Mutating an antibody against UvrC

The target is the GIY-YIG domain of UvrABC system protein C from Methanococcoides burtonii: ELPGVYLMKDISDNIIYIGKAKSLKKRVSQYFQSSKNHSSKTRAMVRKIADVDYIVTESEVAALILEANLVKKNRPHYNI

The starting antibody Fv, numbered sequentially along each chain, is: VH: EVQLVESGGGLIQPGGSLRLSCAASGLRFGFSAFHWVRQAPGKGLEWVSVLSLLDNTYYADSVKGRFTISRNNSKNTLYLQMNSLRAEDTAIYYCARDPFPRNPSWGQGTLVTVSS VL: DIQMTQSPSSVSASVGDRVTITCRASQGIGIELAWYQQKPGKAPQLLIYAADLLASGVPPRFSGSGSGTDFTLTITSLQPEDFASYYCQQYKSGDSYTFGGGTKVEIK

In silico complex, binder last:
């Protein structure tokens, strides 16, 4: 169980979504399981994902701070 | 650059065992799903097994109970342990890295021949 | 496992022809379908994922369509380098990744 930040990327290597997790592998895996509870926006995002990058952090707090900074810097299409 | 190199193929008699290796470089091994895919001579592609991002293992029905996928993260190496081999297991075996979802990198393949 | 039925098994065509290959899933897979190209003696290469998204470096004469159970790969103007075998693959369940039987595209 590794906390941190994940960066969803499209086929052109553009960052399209940034999120944080208590467990990076579990969170990312959930996106690609059944889509029954996914919104239409989330389904649209998932179809475009071609790669995922991970940044492991020391804690959930570090993940929260890093995620906020990266979202502000990158303004990915699927982040609010 | 992602590179995958399979090894361990060869000639084996029916009922025998063989372990294939797939050495990986240029990737974060612990954050990847991996597959074995095989292709019998002159035939199409057949998916064999996956080791998921969460280390769950799944197998095609044709190999279930006989083959085991595993990995050693410290060696960046994926394995396929093949037991109770049959003539129909004769194929080129490819390993592939799936960075989740479908953008795989493939190895060059290793030939396994099962004949008496 | 989800069975993938691919047709035709082979096609004989000339440079410039339109080639259409179909793939049918035994149950609904949404858009979780990929197409691969394989040349003799080489590993497969991804052409299309998510039913209709072109992989990096794939020329626009390739296109995919479909959802649910019925999918199509189209080559709009066949080039000499396109003579190869083509496979669909489903990735819907995440616990199996079955391929179609393949289509060999040969020069007429």

All structures and binding outcomes here are computed predictions, not measurements.

Does heavy-chain R28Q + P101S with light-chain A55G improve predicted binding over the starting baseline?

Result: No, it is predicted to be far worse. In the baseline, heavy-chain R28 hydrogen-bonds to the target's Y54 backbone, heavy-chain P101 rests against target F32, I49 and A50, and light-chain A55 grazes target I11. The variant cannot be placed reliably, so its contacts cannot tell us which mutation is responsible.

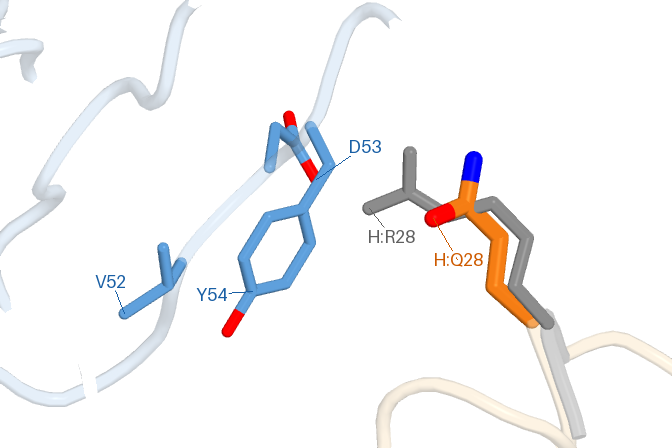
Heavy-chain R28Q laid onto the baseline pose near target V52, D53 and Y54, with the old side chain gray, the new one orange and target residues blue. Only one of the repeated predictions is pictured each time, with dashes for its possible hydrogen bonds; a bond that most other predictions lack is treated as absent in the text.

Estimate whether light-chain I31D improves, impairs or maintains binding.

Result: It likely improves binding. The isoleucine in CDR-L1 simply lies against target R47, whereas aspartate forms a salt bridge with it. Light-chain D52 already pairs with this arginine, which appears to welcome another negative charge. This variant becomes the baseline.

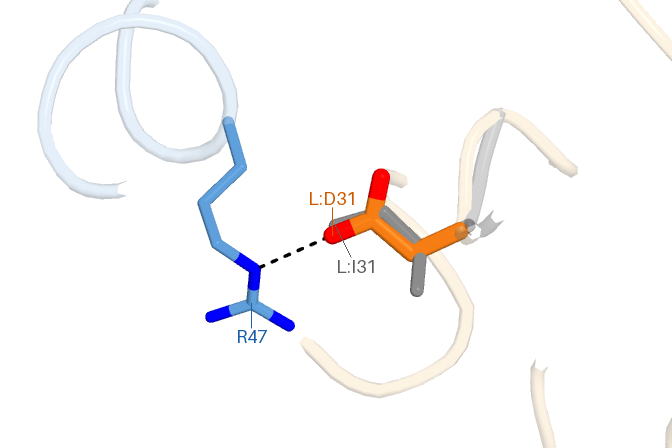
Light-chain I31D beside target R47.

Might heavy-chain F31N be expected to bind more poorly?

Result: Yes, far poorer binding is expected, with no dependable pose. The phenylalanine in CDR-H1 nestles among target L2, L24, K25, Y54 and V56. A small polar amide presumably cannot replace its ring in this largely hydrophobic pocket.

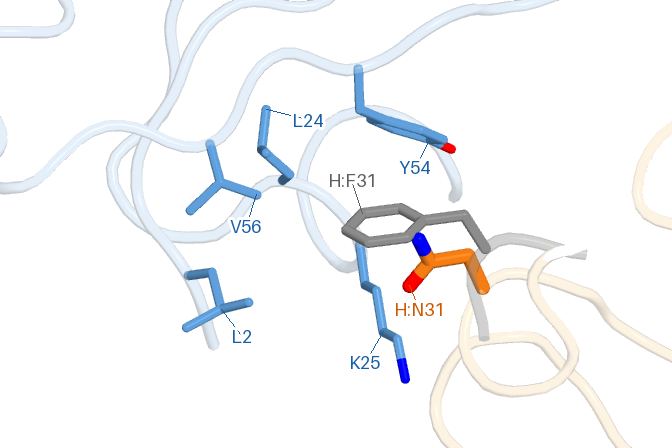
Heavy-chain F31N among target L2, L24, K25, Y54 and V56.

Before ordering heavy-chain R28Q + F100K + R102Y, should we expect better or worse binding than the baseline?

Result: Better, by prediction. Heavy-chain Q28 keeps the hydrogen bond to the target's Y54 backbone and also leans on that residue. Heavy-chain K100 preserves the phenylalanine's contact with target F32 and adds a hydrogen bond to its backbone. Heavy-chain Y102 gives up the arginine's contacts with target F32 and I49 and only brushes A50. The added contacts may explain the gain, but no mutation is isolated. All three join the baseline.

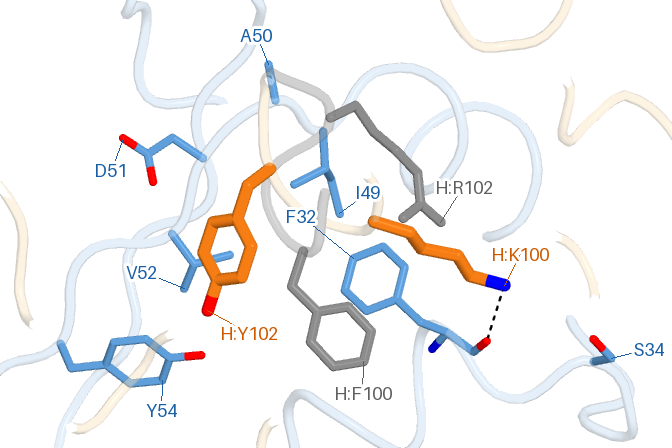
Heavy-chain R102Y and F100K near target F32, I49 and A50.

Is heavy-chain Q28G with light-chain D31N + D52E a predicted gain, loss or neutral change?

Result: A large predicted loss, and the pose becomes uncertain. Glycine removes the side chain that meets target Y54. Both light-chain salt bridges to target R47 are also at risk, since asparagine has no charge and glutamate holds its charge farther out. Any of these could contribute.

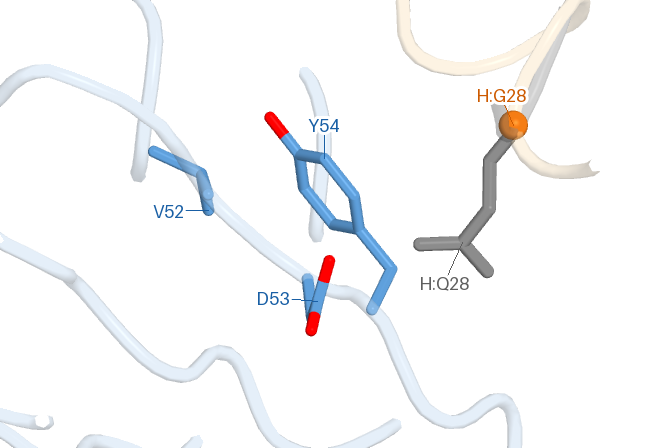
Heavy-chain Q28G laid onto the baseline pose near target V52, D53 and Y54.

What is the predicted outcome of heavy-chain P101W with light-chain A55F + K92N?

Result: A reduction in predicted binding. The tryptophan extends beyond target F32 to I49, A50, D51 and V52, and light-chain F55 settles against target I11. However, light-chain position 92 loses its backbone hydrogen bond to target S34. Heavy-chain Q28 trades its bond to target Y54 for bonds to D51 and D53, while heavy-chain F31 leaves target V56 and heavy-chain L53 leaves target K25. The added bulk may push neighboring loops out of position.

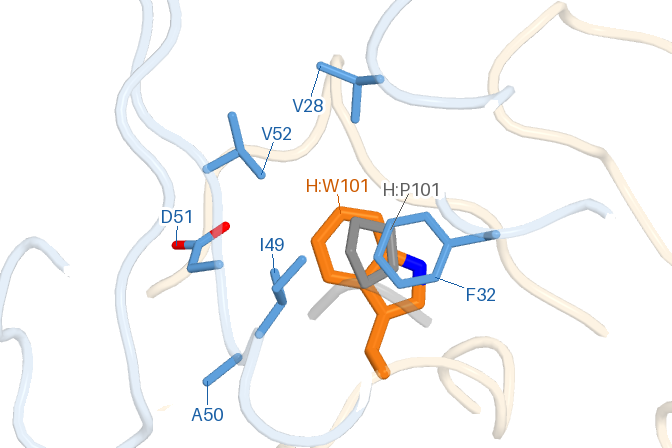
Heavy-chain P101W near target F32, I49, A50, D51 and V52.

Does light-chain A55G improve predicted binding?

Result: No, it is predicted to be roughly neutral, and the baseline stays. Both alanine and glycine only skim target I11. The backbone hydrogen bond from light-chain K92 to target S34 disappears at no evident cost. With A55G and heavy-chain R28Q each tolerated elsewhere, heavy-chain P101S becomes the likeliest suspect in the first variant.

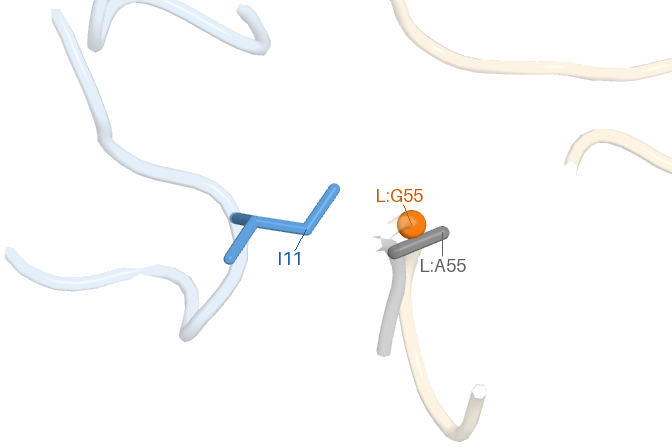
Light-chain A55G beside target I11.

Estimate the effect on binding of heavy-chain F31I with light-chain Y49I + A55L.

Result: It likely impairs binding severely, and no trustworthy pose emerges. Branched isoleucines replace both the heavy-chain ring in the target's L24 and Y54 pocket and the light-chain framework ring against target I11. Leucine adds bulk near I11 too. Keeping these positions hydrophobic is apparently not enough.

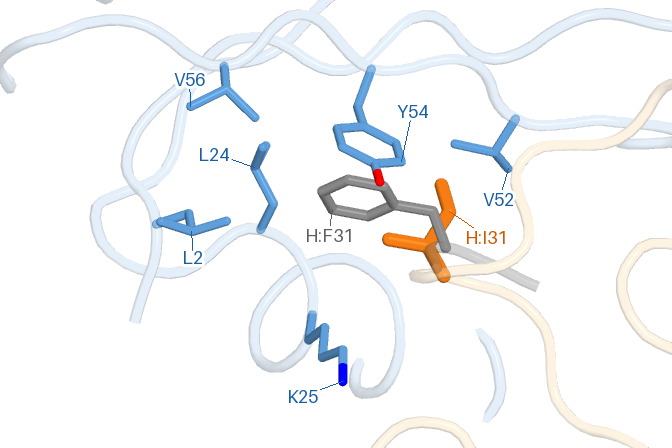
Heavy-chain F31I among target L2, L24, K25, Y54 and V56.

Might heavy-chain F31L with light-chain A55N + K92I be expected to bind more poorly?

Result: Yes, much poorer binding is expected. The leucine retains target K25 and Y54 but misses L24 and V56. Light-chain N55 stays marginal at target I11, and light-chain I92 loses the backbone hydrogen bond to target S34. New contacts, from heavy-chain L53 to target S29 and a salt bridge from heavy-chain D55 to target K25, do not compensate.

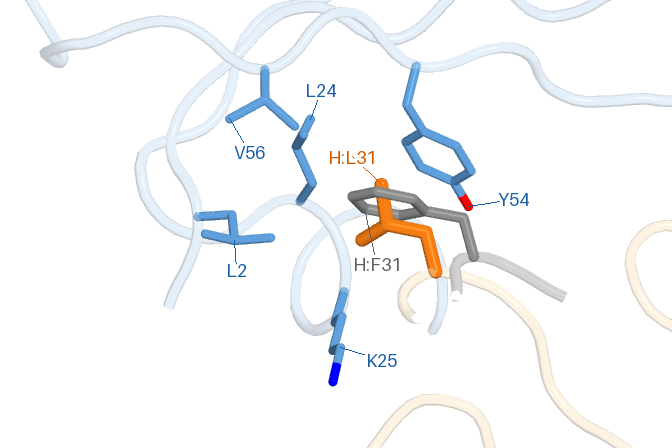
Heavy-chain F31L among target L2, L24, K25, Y54 and V56.

If we order heavy-chain N103D with light-chain D52G + K92D, should we expect better or worse binding?

Result: Far worse, by prediction. Where the asparagine hardly reaches target A50, heavy-chain D103 forms a backbone-to-backbone hydrogen bond with it and contacts target I11. But light-chain G52 forfeits the salt bridge to target R47, and light-chain D92 lets go of target S34. Since the S34 bond seems dispensable, the salt bridge is the more plausible cost.

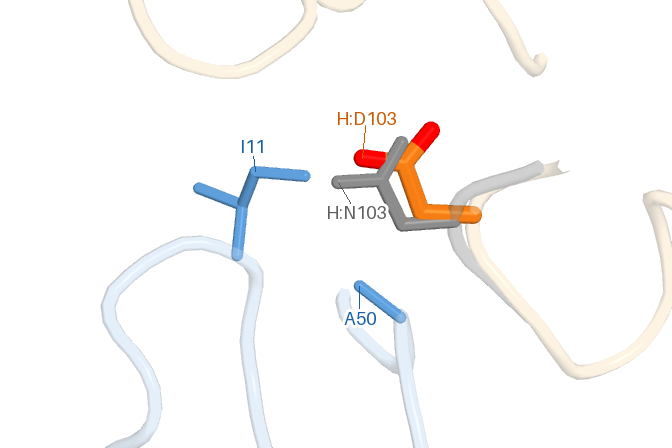
Heavy-chain N103D near target I11 and A50.

Label light-chain Y49N + D52L + L54S as a predicted gain, loss or neutral change.

Result: A predicted loss. Light-chain N49 no longer holds target I11, and light-chain L52 cannot pair with target R47. Light-chain S54 remains as peripheral to I11 as the leucine. Backbone hydrogen bonds from light-chain A50 to target R47 and from light-chain K92 to target S34 also vanish, suggesting a generally looser light-chain grip.

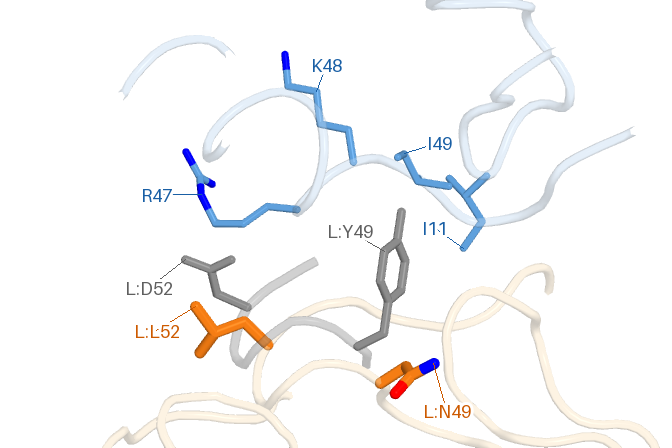
Light-chain Y49N and D52L near target I11, R47 and K48.

What is the predicted outcome of heavy-chain F31E + K100W + P101M?

Result: A steep reduction in predicted binding, without a credible pose. Glutamate brings a charge to the position facing target L24 and V56. Tryptophan lacks the lysine amine that can bond to the target's F32 backbone, and methionine removes the proline's rigidity beside F32. Each is a plausible penalty.

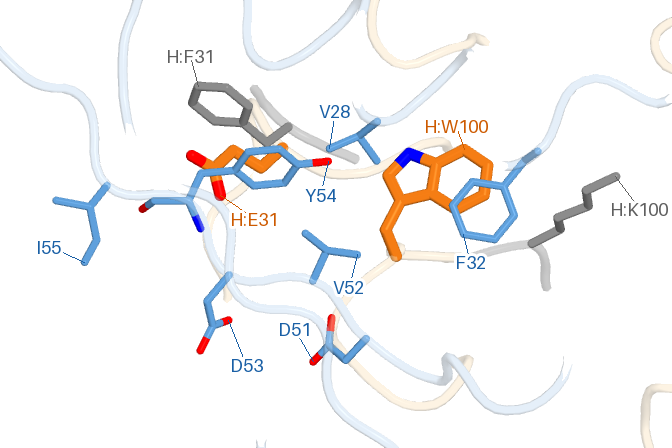
Heavy-chain F31E and K100W laid onto the baseline pose near target V28, F32 and Y54.

Does heavy-chain L53E + R97I with light-chain D31Q improve predicted binding?

Result: No, it is predicted to be far worse, and its placement is unreliable. The mutations remove the charges behind the salt bridges from heavy-chain R97 to target D51 and from light-chain D31 to target R47. They also put an acid where heavy-chain L53 covers target K25 and V28, and the nonpolar valine probably suits it poorly.

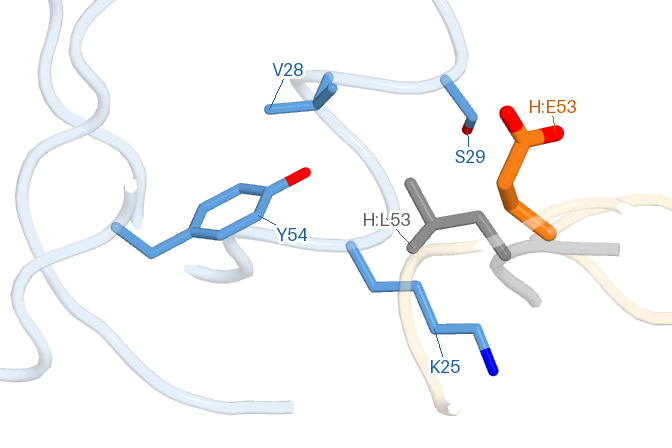
Heavy-chain L53E near target K25, V28 and S29.

Estimate whether heavy-chain F31L alone improves, impairs or maintains binding.

Result: It likely impairs binding greatly. Leucine again keeps target K25 and Y54 while losing L24 and V56, and the salt bridge from heavy-chain D55 to target K25 again fails to make up the difference. This mutation suffices for a large predicted loss, probably because leucine cannot fill the pocket as the flat ring does.

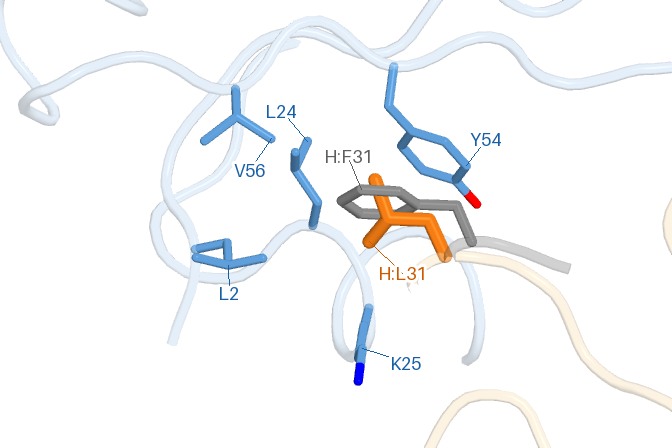
Heavy-chain F31L on its own among target L2, L24, K25, Y54 and V56.

Might heavy-chain F31W + K100L + N103L be expected to bind more poorly?

Result: Yes, poorer binding is expected. Tryptophan keeps target L24, K25, Y54 and V56, which may be why the drop is milder than with leucine. Heavy-chain L100 spreads over target F32, I49 and A50 but loses the hydrogen bond to the F32 backbone, and heavy-chain L103 makes no lasting contact. Heavy-chain Q28 and L53 also stop resting against target Y54 and V28, respectively.

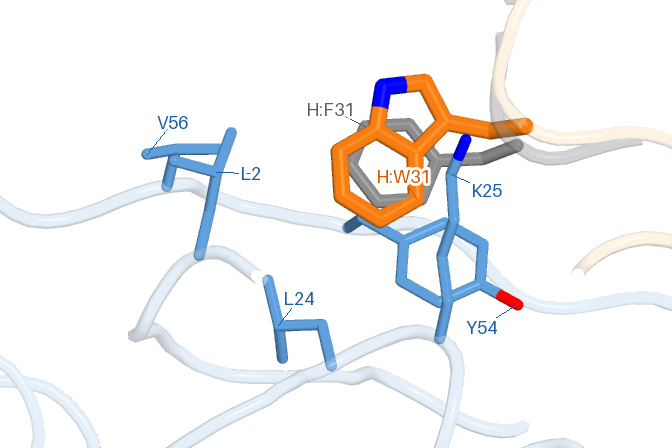
Heavy-chain F31W among target L2, L24, K25, Y54 and V56.

Before ordering heavy-chain L54E + D98M with light-chain A55G, should we expect better or worse binding?

Result: Better, by prediction. In CDR-H2, the leucine lies across target K25, K26 and S29 on a helix. Glutamate gives up K26, keeps the others and hydrogen-bonds to S29, and its charge may suit the nearby lysines. Heavy-chain position 98 has no persistent contact before or after, and light-chain G55 still just skims target I11. L54E offers the clearest explanation, though an indirect effect of D98M is possible. All three join the baseline.

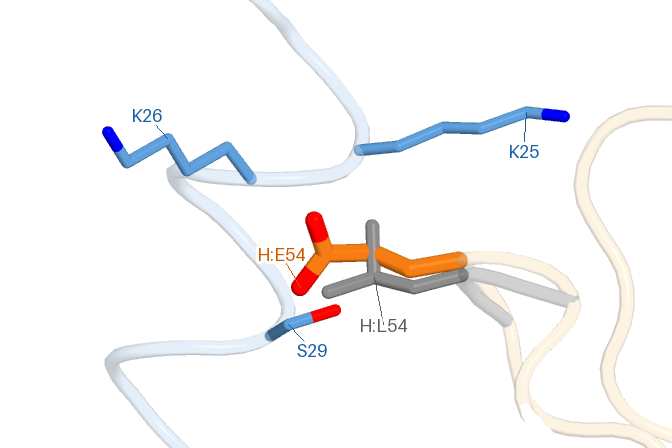
Heavy-chain L54E near target K25, K26 and S29.

Label heavy-chain F31Y + L53M with light-chain L53N as a predicted gain, loss or neutral change.

Result: A large predicted loss. The tyrosine loses target L2 and V56, perhaps because its hydroxyl fits the pocket badly. Heavy-chain M53 keeps target V28 but swaps K25 for S29, and light-chain N53 retains only a faint touch on target R47, where leucine covers R47 and K48. CDR-H3 gains contacts with target R47, I49 and A50, but heavy-chain P101 loses its backbone hydrogen bond to target D51, and heavy-chain N103 leaves target I11.

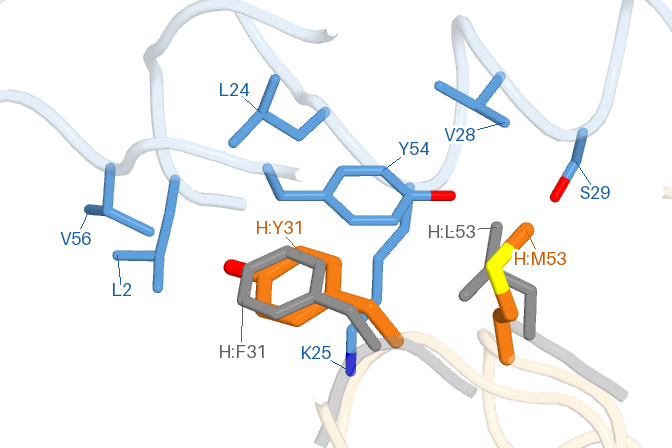
Heavy-chain F31Y and L53M near target L2, L24, K25, V28, S29, Y54 and V56.

The best design carries heavy-chain R28Q + L54E + D98M + F100K + R102Y and light-chain I31D + A55G. It has a confidently modelled interface and is predicted to bind far better than the start: VH: EVQLVESGGGLIQPGGSLRLSCAASGLQFGFSAFHWVRQAPGKGLEWVSVLSLEDNTYYADSVKGRFTISRNNSKNTLYLQMNSLRAEDTAIYYCARMPKPYNPSWGQGTLVTVSS VL: DIQMTQSPSSVSASVGDRVTITCRASQGIGDELAWYQQKPGKAPQLLIYAADLLGSGVPPRFSGSGSGTDFTLTITSLQPEDFASYYCQQYKSGDSYTFGGGTKVEIK

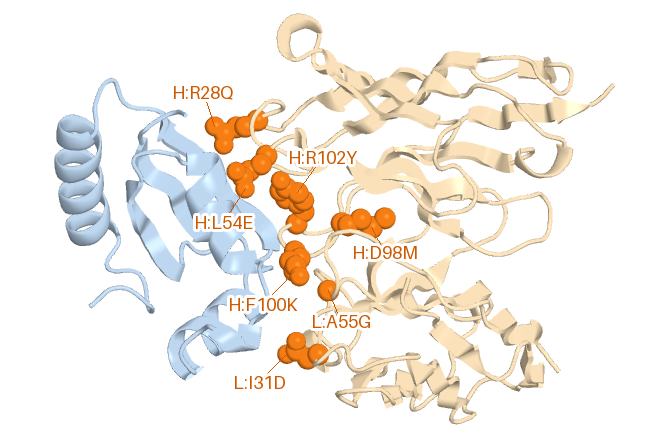
The final complex, with the target pale blue, the binder pale orange and side chains that differ from the start as orange spheres.

Against this target, the predictions favor phenylalanine at heavy-chain 31, filling the pocket of target L2, L24, K25, Y54 and V56. Every variant that replaces it does worse, though only asparagine and leucine are tested alone. They also favor aspartates at light-chain 31 and 52, both paired with target R47.

With evidence only from combined mutations, the predictions favor hydrogen-bonding side chains at heavy-chain Q28, E54 and K100, facing target Y54, S29 and F32. They likewise favor keeping heavy-chain R97 opposite target D51, heavy-chain P101 by target F32, heavy-chain L53 on target V28, light-chain Y49 on target I11 and light-chain L53 over target R47 and K48. Light-chain 55 can be alanine or glycine. What they disfavor is reshaping the phenylalanine, removing the salt-bridging charges, or adding bulk that gains contacts in one place while unseating them in another.